A binder for the ribosomal protein eL31 faced a mixed chemical problem. The site was rich in lysine and arginine, yet it also held an acidic loop and exposed nonpolar side chains, so a partner had to cover greasy surface while accommodating charges of both signs. All structures and outcomes described here were computed rather than measured, and the effects on binding, however reasonable, remain predictions.

Target sequence: MAPAKKGGEKKKGRSAINEVVTREYTINIHKRIHGVGFKKHAPRALKEIRKFAMKEMGTPDVRIDTRLNKAVWAKGIRNVPYRIRVRLSRKRNEDEDSPNKLYTLVTYVPVTTFKNLQTVNVDEN

Starting design, a 64-residue minibinder: NRRERIKRRARIVRQQIRELELNLRIAEKHYKPGNEDDYQVREKLKREIREAKREYRRLMRLLQ

Predicted complex (target, then binder):
Amino acid sequence: MAPAKKGGEKKKGRSAINEVVTREYTINIHKRIHGVGFKKHAPRALKEIRKFAMKEMGTPDVRIDTRLNKAVWAKGIRNVPYRIRVRLSRKRNEDEDSPNKLYTLVTYVPVTTFKNLQTVNVDEN
Amino acid sequence: NRRERIKRRARIVRQQIRELELNLRIAEKHYKPGNEDDYQVREKLKREIREAKREYRRLMRLLQ
Repeated sequence: MAPAKKGGEKKKGRSAINEVVTREYTINIHKRIHGVGFKKHAPRALKEIRKFAMKEMGTPDVRIDTRLNKAVWAKGIRNVPYRIRVRLSRKRNEDEDSPNKLYTLVTYVPVTTFKNLQTVNVDEN
Repeated sequence: NRRERIKRRARIVRQQIRELELNLRIAEKHYKPGNEDDYQVREKLKREIREAKREYRRLMRLLQ
């Protein structure tokens, strides 16, 4: 599926925003925390990952998986990973009263290299 | 419905508290005595937890 055409999109793109979807991204943590005047600390990196997920998936409810949290902290408080591969899964809440309430689960994708890794749609399983 | 919106907000805040508490435990495990950065990270996490718990109590009170 092509990206949004001219902003005034009226077809599959709008439906995809409201549906369950899973995509893998590589997040450049260094770029996101660089130049903000704060130390490059693990809690800051996690906040930036949360912001990224909110923007990409459009949900205010973002849940960071424990394995991802541990991956960010792996080298201690001050040695955050430069880049990290994540899987963002927009899922339905189990709220019986509201089918429109979605949340985003952010999970860790361990990789040995970031070369040639692009954003991919993982929508089958 | 306002009550359902409050329940959802409370659920989000509770999840945030759990994440912050995990982060605090990890920060305390990695803490090096005398390190100002480590100290500031711990104190910021503690402050954020207090604020989130206050918000959670406020939301739960609205549901009574």

The binder presented two helices to the target. Each candidate was made from the best design so far, called the template, and was compared with it.

The first candidate changed histidine 30 to lysine, late in the binder's first helix, where the histidine rested against the target's Gly76 and Ile77. Predicted affinity fell sharply, and the template was retained. No reliable placement of the binder emerged, so there were no new contacts to explain the loss. The starting interface may have had little tolerance for a disturbance beside this target loop.

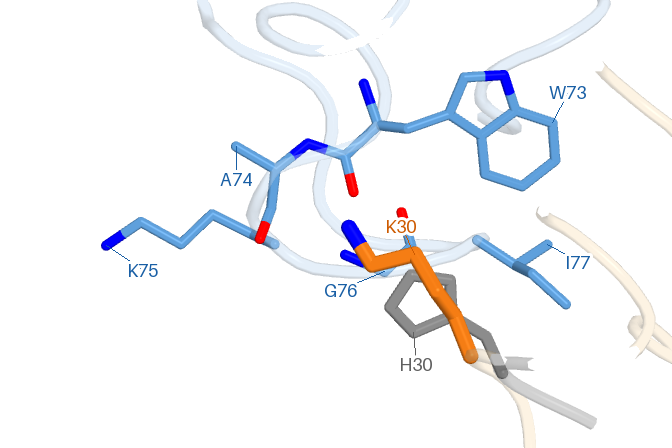
Histidine 30 to lysine, laid onto the template's pose near target Trp73, Gly76 and Ile77, with the old side chain gray, the new one orange and target residues blue. Dashes in these pictures mark polar contacts in a single prediction; a bond that most other predictions lack is treated as absent in the text.

Two edits in the first helix came together: glutamate 19 to aspartate and asparagine 23 to phenylalanine. Glu19 had formed a salt bridge with the target's Arg50, while Asn23 had hydrogen-bonded to target Asn69 and Trp73 and lain against the tryptophan. The pair was strongly disfavored by the calculation and was dropped. The modelled complex was uncertain. A shorter acid might have fallen short of the arginine, and a phenyl ring could not replace the amide's hydrogen bonds, but the two effects could not be separated.

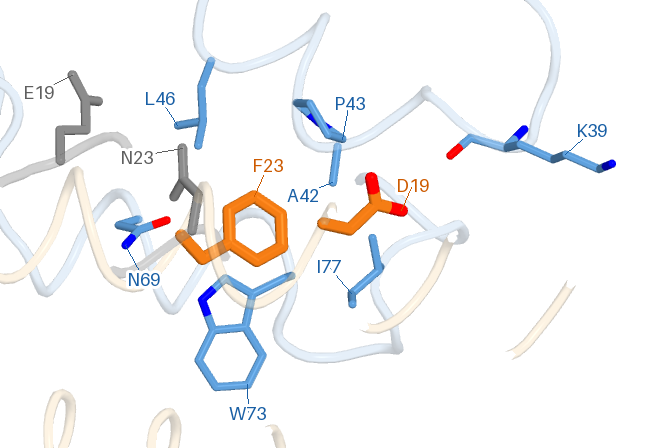
Glutamate 19 to aspartate and asparagine 23 to phenylalanine, with target residues including Pro43, Leu46, Asn69 and Trp73.

Another candidate combined glutamate 19 to glutamine, at the bridge to target Arg50, with aspartate 37 to glutamine, where the second helix touched target His41. It came out behind in the prediction and was set aside. Its position on the target could not be established. Both edits removed negative charge facing a largely basic surface, which plausibly reduced the attraction, though neither could be blamed individually.

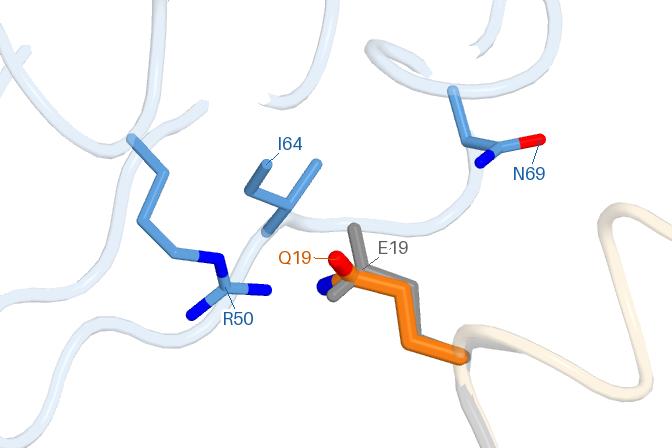
Glutamate 19 to glutamine, overlaid on the template's pose beside target Arg50, Ile64 and Asn69.

Asparagine 23 to methionine altered only the binder residue that hydrogen-bonded to target Asn69 and Trp73. This edit was predicted to be very harmful and was not kept. There was no trustworthy arrangement to inspect. Methionine is flexible and often sits well against aromatic rings, so the result suggested that nonpolar contact could not stand in for the amide's polar partnerships.

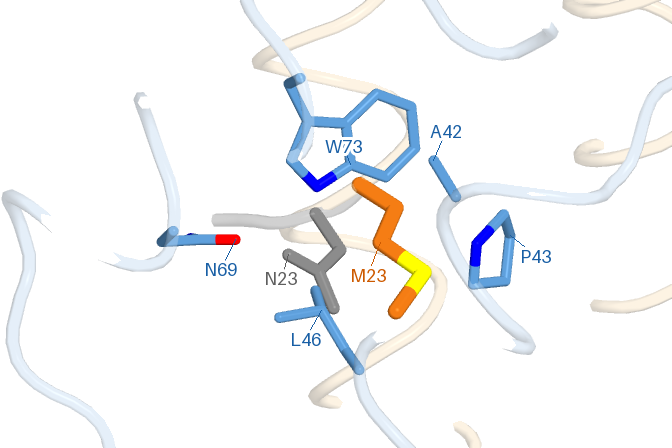
Asparagine 23 to methionine, among target Pro43, Leu46, Asn69 and Trp73.

Asparagine 23 to valine put a compact, branched side chain in the same spot facing target Asn69 and Trp73. The candidate came out far behind in the prediction, and Asn23 stayed. Again the binder had no dependable placement. Because valine is close to asparagine in size, excess bulk seemed a poorer explanation for the losses here than the missing hydrogen bonds.

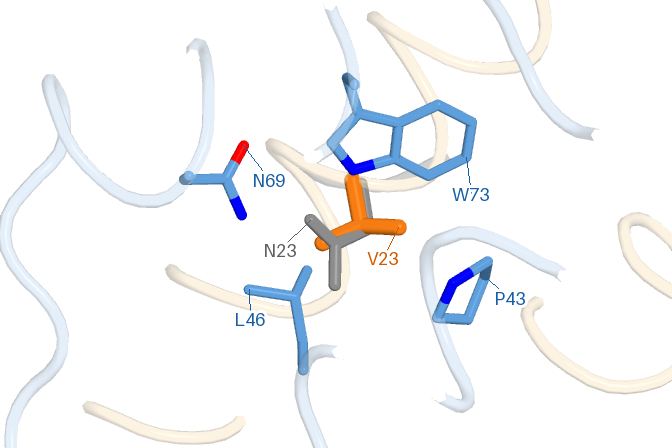
Asparagine 23 to valine, superimposed on the template's pose with target Pro43, Leu46, Asn69 and Trp73.

In the middle of the first helix, glutamine 15 to tyrosine replaced a residue that only grazed the target's Arg63. Predicted affinity rose greatly, and this candidate became the template. Tyr15 both lay against Arg63 and hydrogen-bonded to it. Tyrosine offers an arginine a broad aromatic face together with a polar hydroxyl, and that combination probably turned a marginal contact into an anchor.

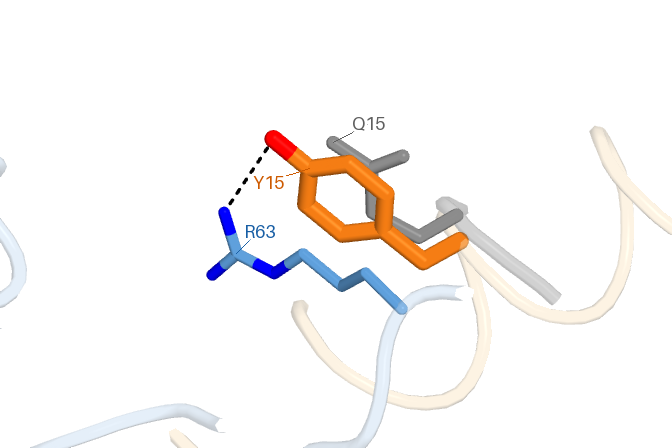
Glutamine 15 to tyrosine, next to target Arg63.

With Tyr15 in place, leucine 22 to lysine changed a first-helix residue that leaned on the target's Asn69. The calculation heavily disfavored it, leaving the template as it was. No well-defined complex resulted. Lysine likely gave up the leucine's branched nonpolar surface while bringing positive charge toward a target helix that already carried Lys70.

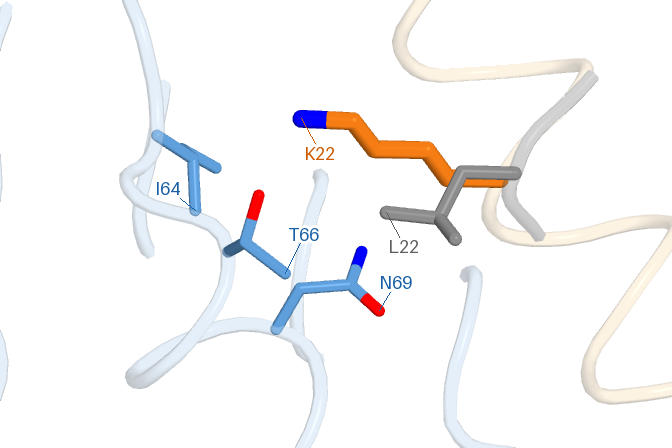
Leucine 22 to lysine, placed on the template's pose near target Ile64, Thr66 and Asn69.

Histidine 30 to lysine was then made on the Tyr15 template, where the histidine touched target Trp73, Gly76 and Ile77. The edit was predicted to be helpful and was carried forward. Lys30 kept the same neighbors, and the binder's Lys32 no longer sat close to the like-charged target Arg78, which may have eased a repulsion. The same edit had been strongly disfavored in the starting design, which differed only at position 15. One reading was that Tyr15 held the binder steadily enough for a lysine to settle in at this end.

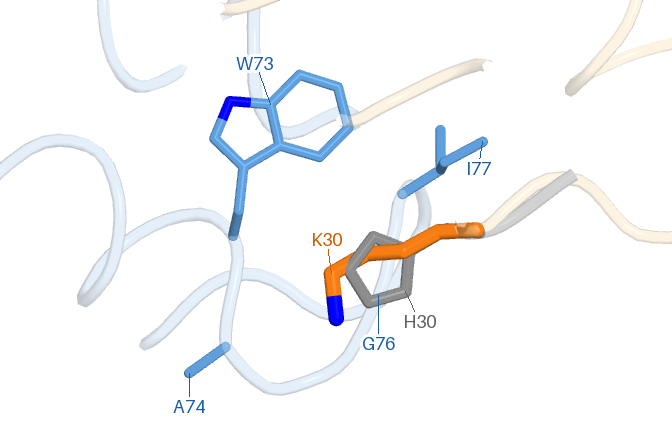
Histidine 30 to lysine, alongside target Trp73, Ala74, Gly76 and Ile77.

The next candidate paired isoleucine 26 to methionine with tyrosine 31 to serine. Ile26, in the first helix, had rested on target Trp73, and Tyr31, in the loop between the binder's helices, had just brushed target Ile77. The pair came out ahead in the prediction, and both edits joined the template. Met26 reached target Lys70 as well as Trp73, while Ser31 remained marginal. Elsewhere, binder Leu22 gained contact with target Thr66 and binder Lys30 hydrogen-bonded to the backbone of target Ala74, although binder Val41 lost touch with target Pro43. The longer, pliable methionine may have improved the fit along the target helix, but neither edit was tested alone.

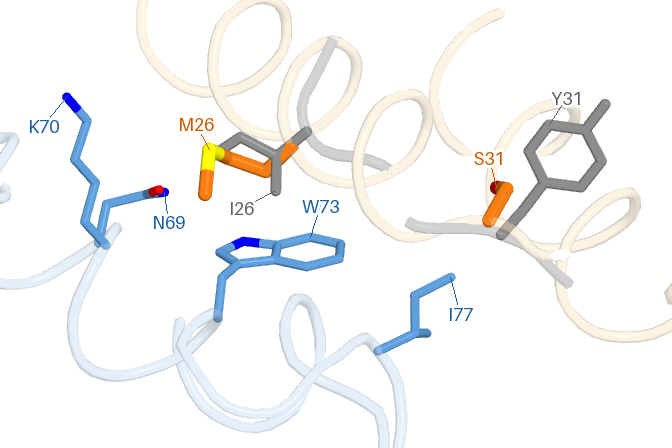
Isoleucine 26 to methionine and tyrosine 31 to serine, with target Asn69, Lys70, Trp73 and Ile77.

In the second helix, aspartate 38 to lysine reversed the charge of a residue that touched target Ile77 and formed a salt bridge with target Arg78. Predicted affinity fell steeply, so Asp38 was retained. The binder could not be positioned with any certainty. The likely cause was that an attraction to the arginine had become a repulsion.

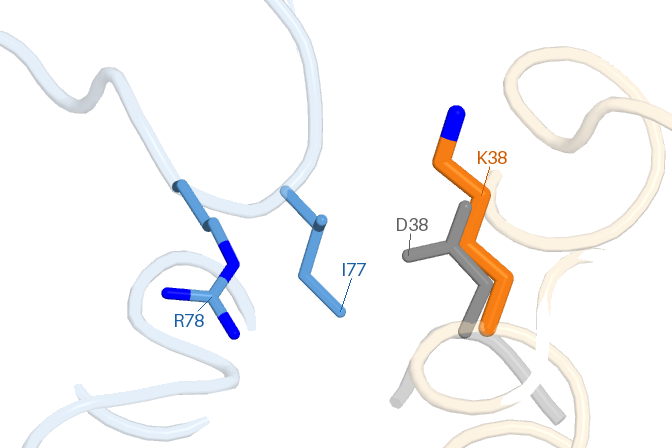
Aspartate 38 to lysine, by target Ile77 and Arg78.

Arginine 8 to lysine was combined with asparagine 23 to arginine, both in the first helix. Arg8 had lain against the like-charged target Lys101, and Asn23 still held its hydrogen bonds to target Asn69 and Trp73. This candidate was strongly disfavored by the calculation and went no further. The binder adopted a different pose, in which neither new residue kept a consistent contact with the target. A long, charged arginine plausibly could not fit where the amide had, in line with the other losses at position 23, though the edit at position 8 may have contributed.

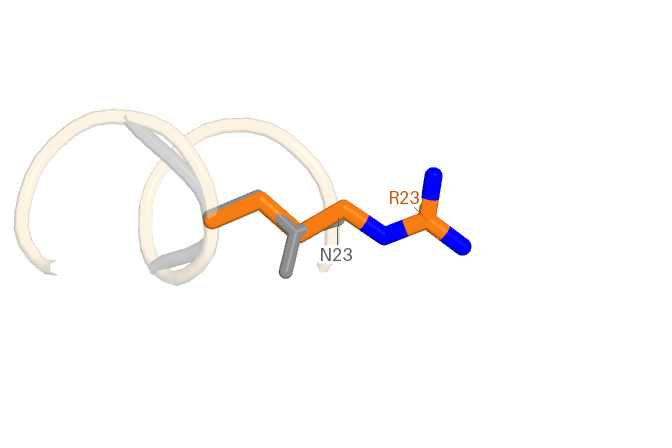
Asparagine 23 to arginine, with the old binder laid onto the new pose and no target residue near enough to be drawn.

Isoleucine 12 to histidine changed a first-helix side chain that sat against the target's Pro60 and Asp61. It was predicted to be harmful, and the isoleucine stayed. His12 still touched Asp61 and added a hydrogen bond to it, but lost Pro60. A hydrogen bond formed in competition with water apparently did not repay the lost nonpolar contact with the proline.

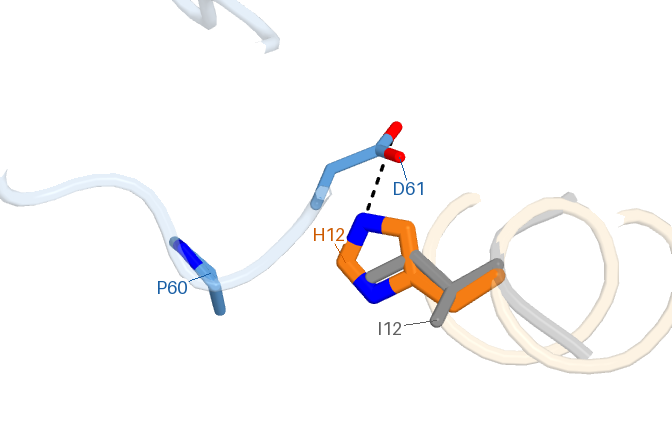
Isoleucine 12 to histidine, beside target Pro60 and Asp61.

Leucine 22 to histidine replaced a residue that by now lay across both Thr66 and Asn69 of the target. The candidate came out far behind in the prediction and was discarded. Its binding geometry was unresolved. As with lysine, a more polar side chain of a different shape probably could not reproduce the leucine's close fit.

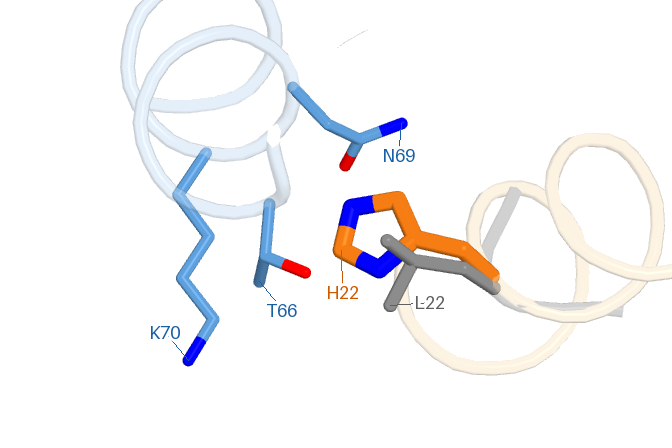
Leucine 22 to histidine, overlaid on the template's pose with target Thr66, Asn69 and Lys70.

Methionine 26 to phenylalanine introduced a ring where the binder met target Lys70 and Trp73. Predicted affinity fell, and the template kept Met26. Phe26 touched the same residues, so the contacts did not explain the difference. A rigid ring may simply have adapted less well to that surface.

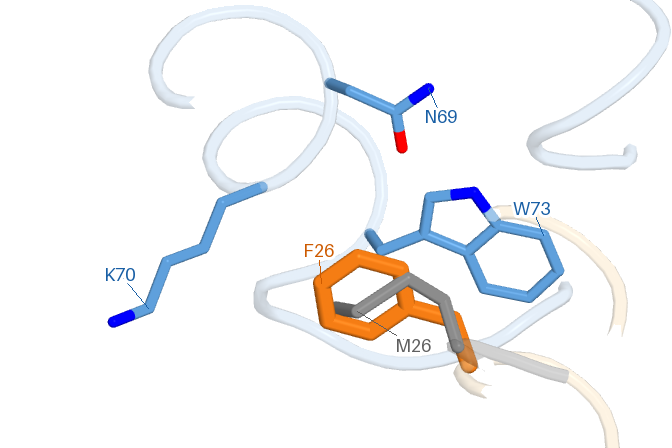
Methionine 26 to phenylalanine, near target Asn69, Lys70 and Trp73.

Leucine 22 to valine shortened the side chain covering target Thr66 and Asn69 while keeping it nonpolar. The calculation disfavored the edit, and it was not adopted. Val22 lost Thr66 and scarcely reached Asn69. The setback was milder than with lysine or histidine, suggesting that this position needed both nonpolar character and sufficient reach.

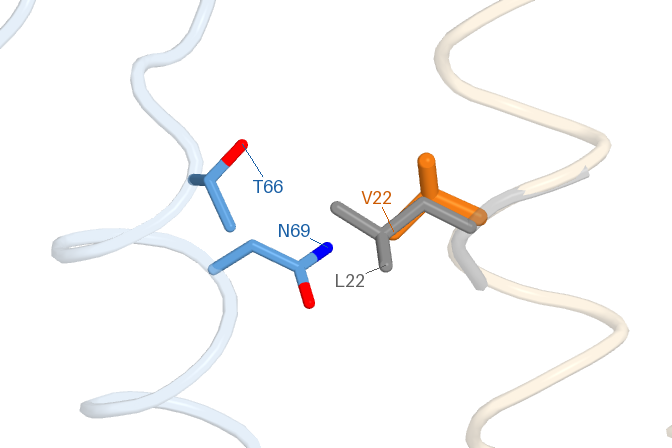
Leucine 22 to valine, opposite target Thr66 and Asn69.

Valine 41 to isoleucine enlarged a second-helix residue that touched target His41 and Ile77. The edit was predicted to be harmless but offered no clear gain, so the template was unchanged. Binder Ile41 kept the histidine contact and lost the one with Ile77, while farther away binder Arg11 gained a salt bridge with target Asp95. These shifts may have offset each other, or each may have mattered little.

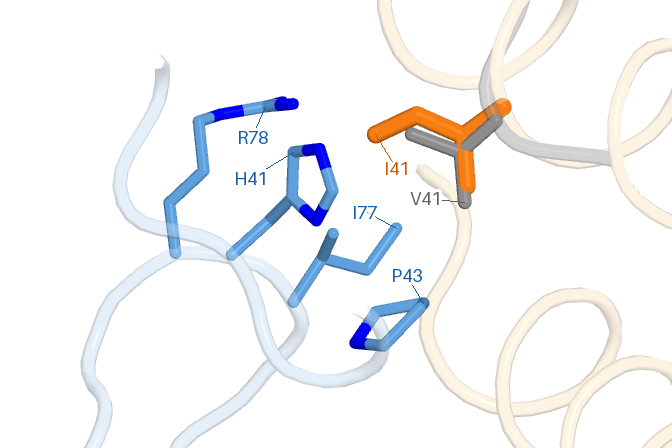
Valine 41 to isoleucine, with target His41, Pro43, Ile77 and Arg78.

The best design overall carried glutamine 15 to tyrosine, isoleucine 26 to methionine, histidine 30 to lysine and tyrosine 31 to serine. It came out far ahead of the start in the prediction, and its interface was modelled with confidence.

Final sequence: NRRERIKRRARIVRYQIRELELNLRMAEKKSKPGNEDDYQVREKLKREIREAKREYRRLMRLLQ

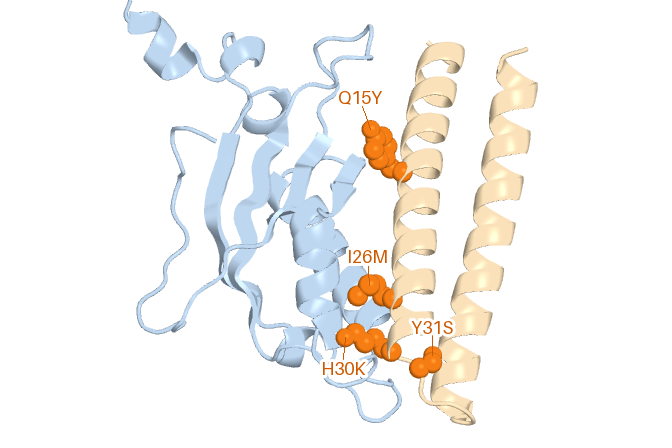
The whole final complex, with the target pale blue, the binder pale orange and the side chains that differ from the start as orange spheres.

Taken together, the predictions favored a first helix that matched this target's chemistry position by position. They preferred nonpolar Ile12 against target Pro60, an aromatic hydrogen-bonding Tyr15 at target Arg63, a full-length leucine at position 22 over target Thr66 and Asn69, and the small amide of Asn23 between target Asn69 and Trp73. Around that tryptophan, the favored design used flexible Met26, which arrived together with Ser31, and Lys30, which helped only once Tyr15 was present. Acidic residues faced the target's basic ones, notably binder Asp38 at Arg78 and, on evidence from paired edits only, binder Glu19 at Arg50. Binder position 41 accepted either valine or isoleucine. The predictions argued against replacing Asn23, making position 22 polar or shorter, placing histidine at 12 or phenylalanine at 26, and removing or reversing the negative charges that faced this basic surface.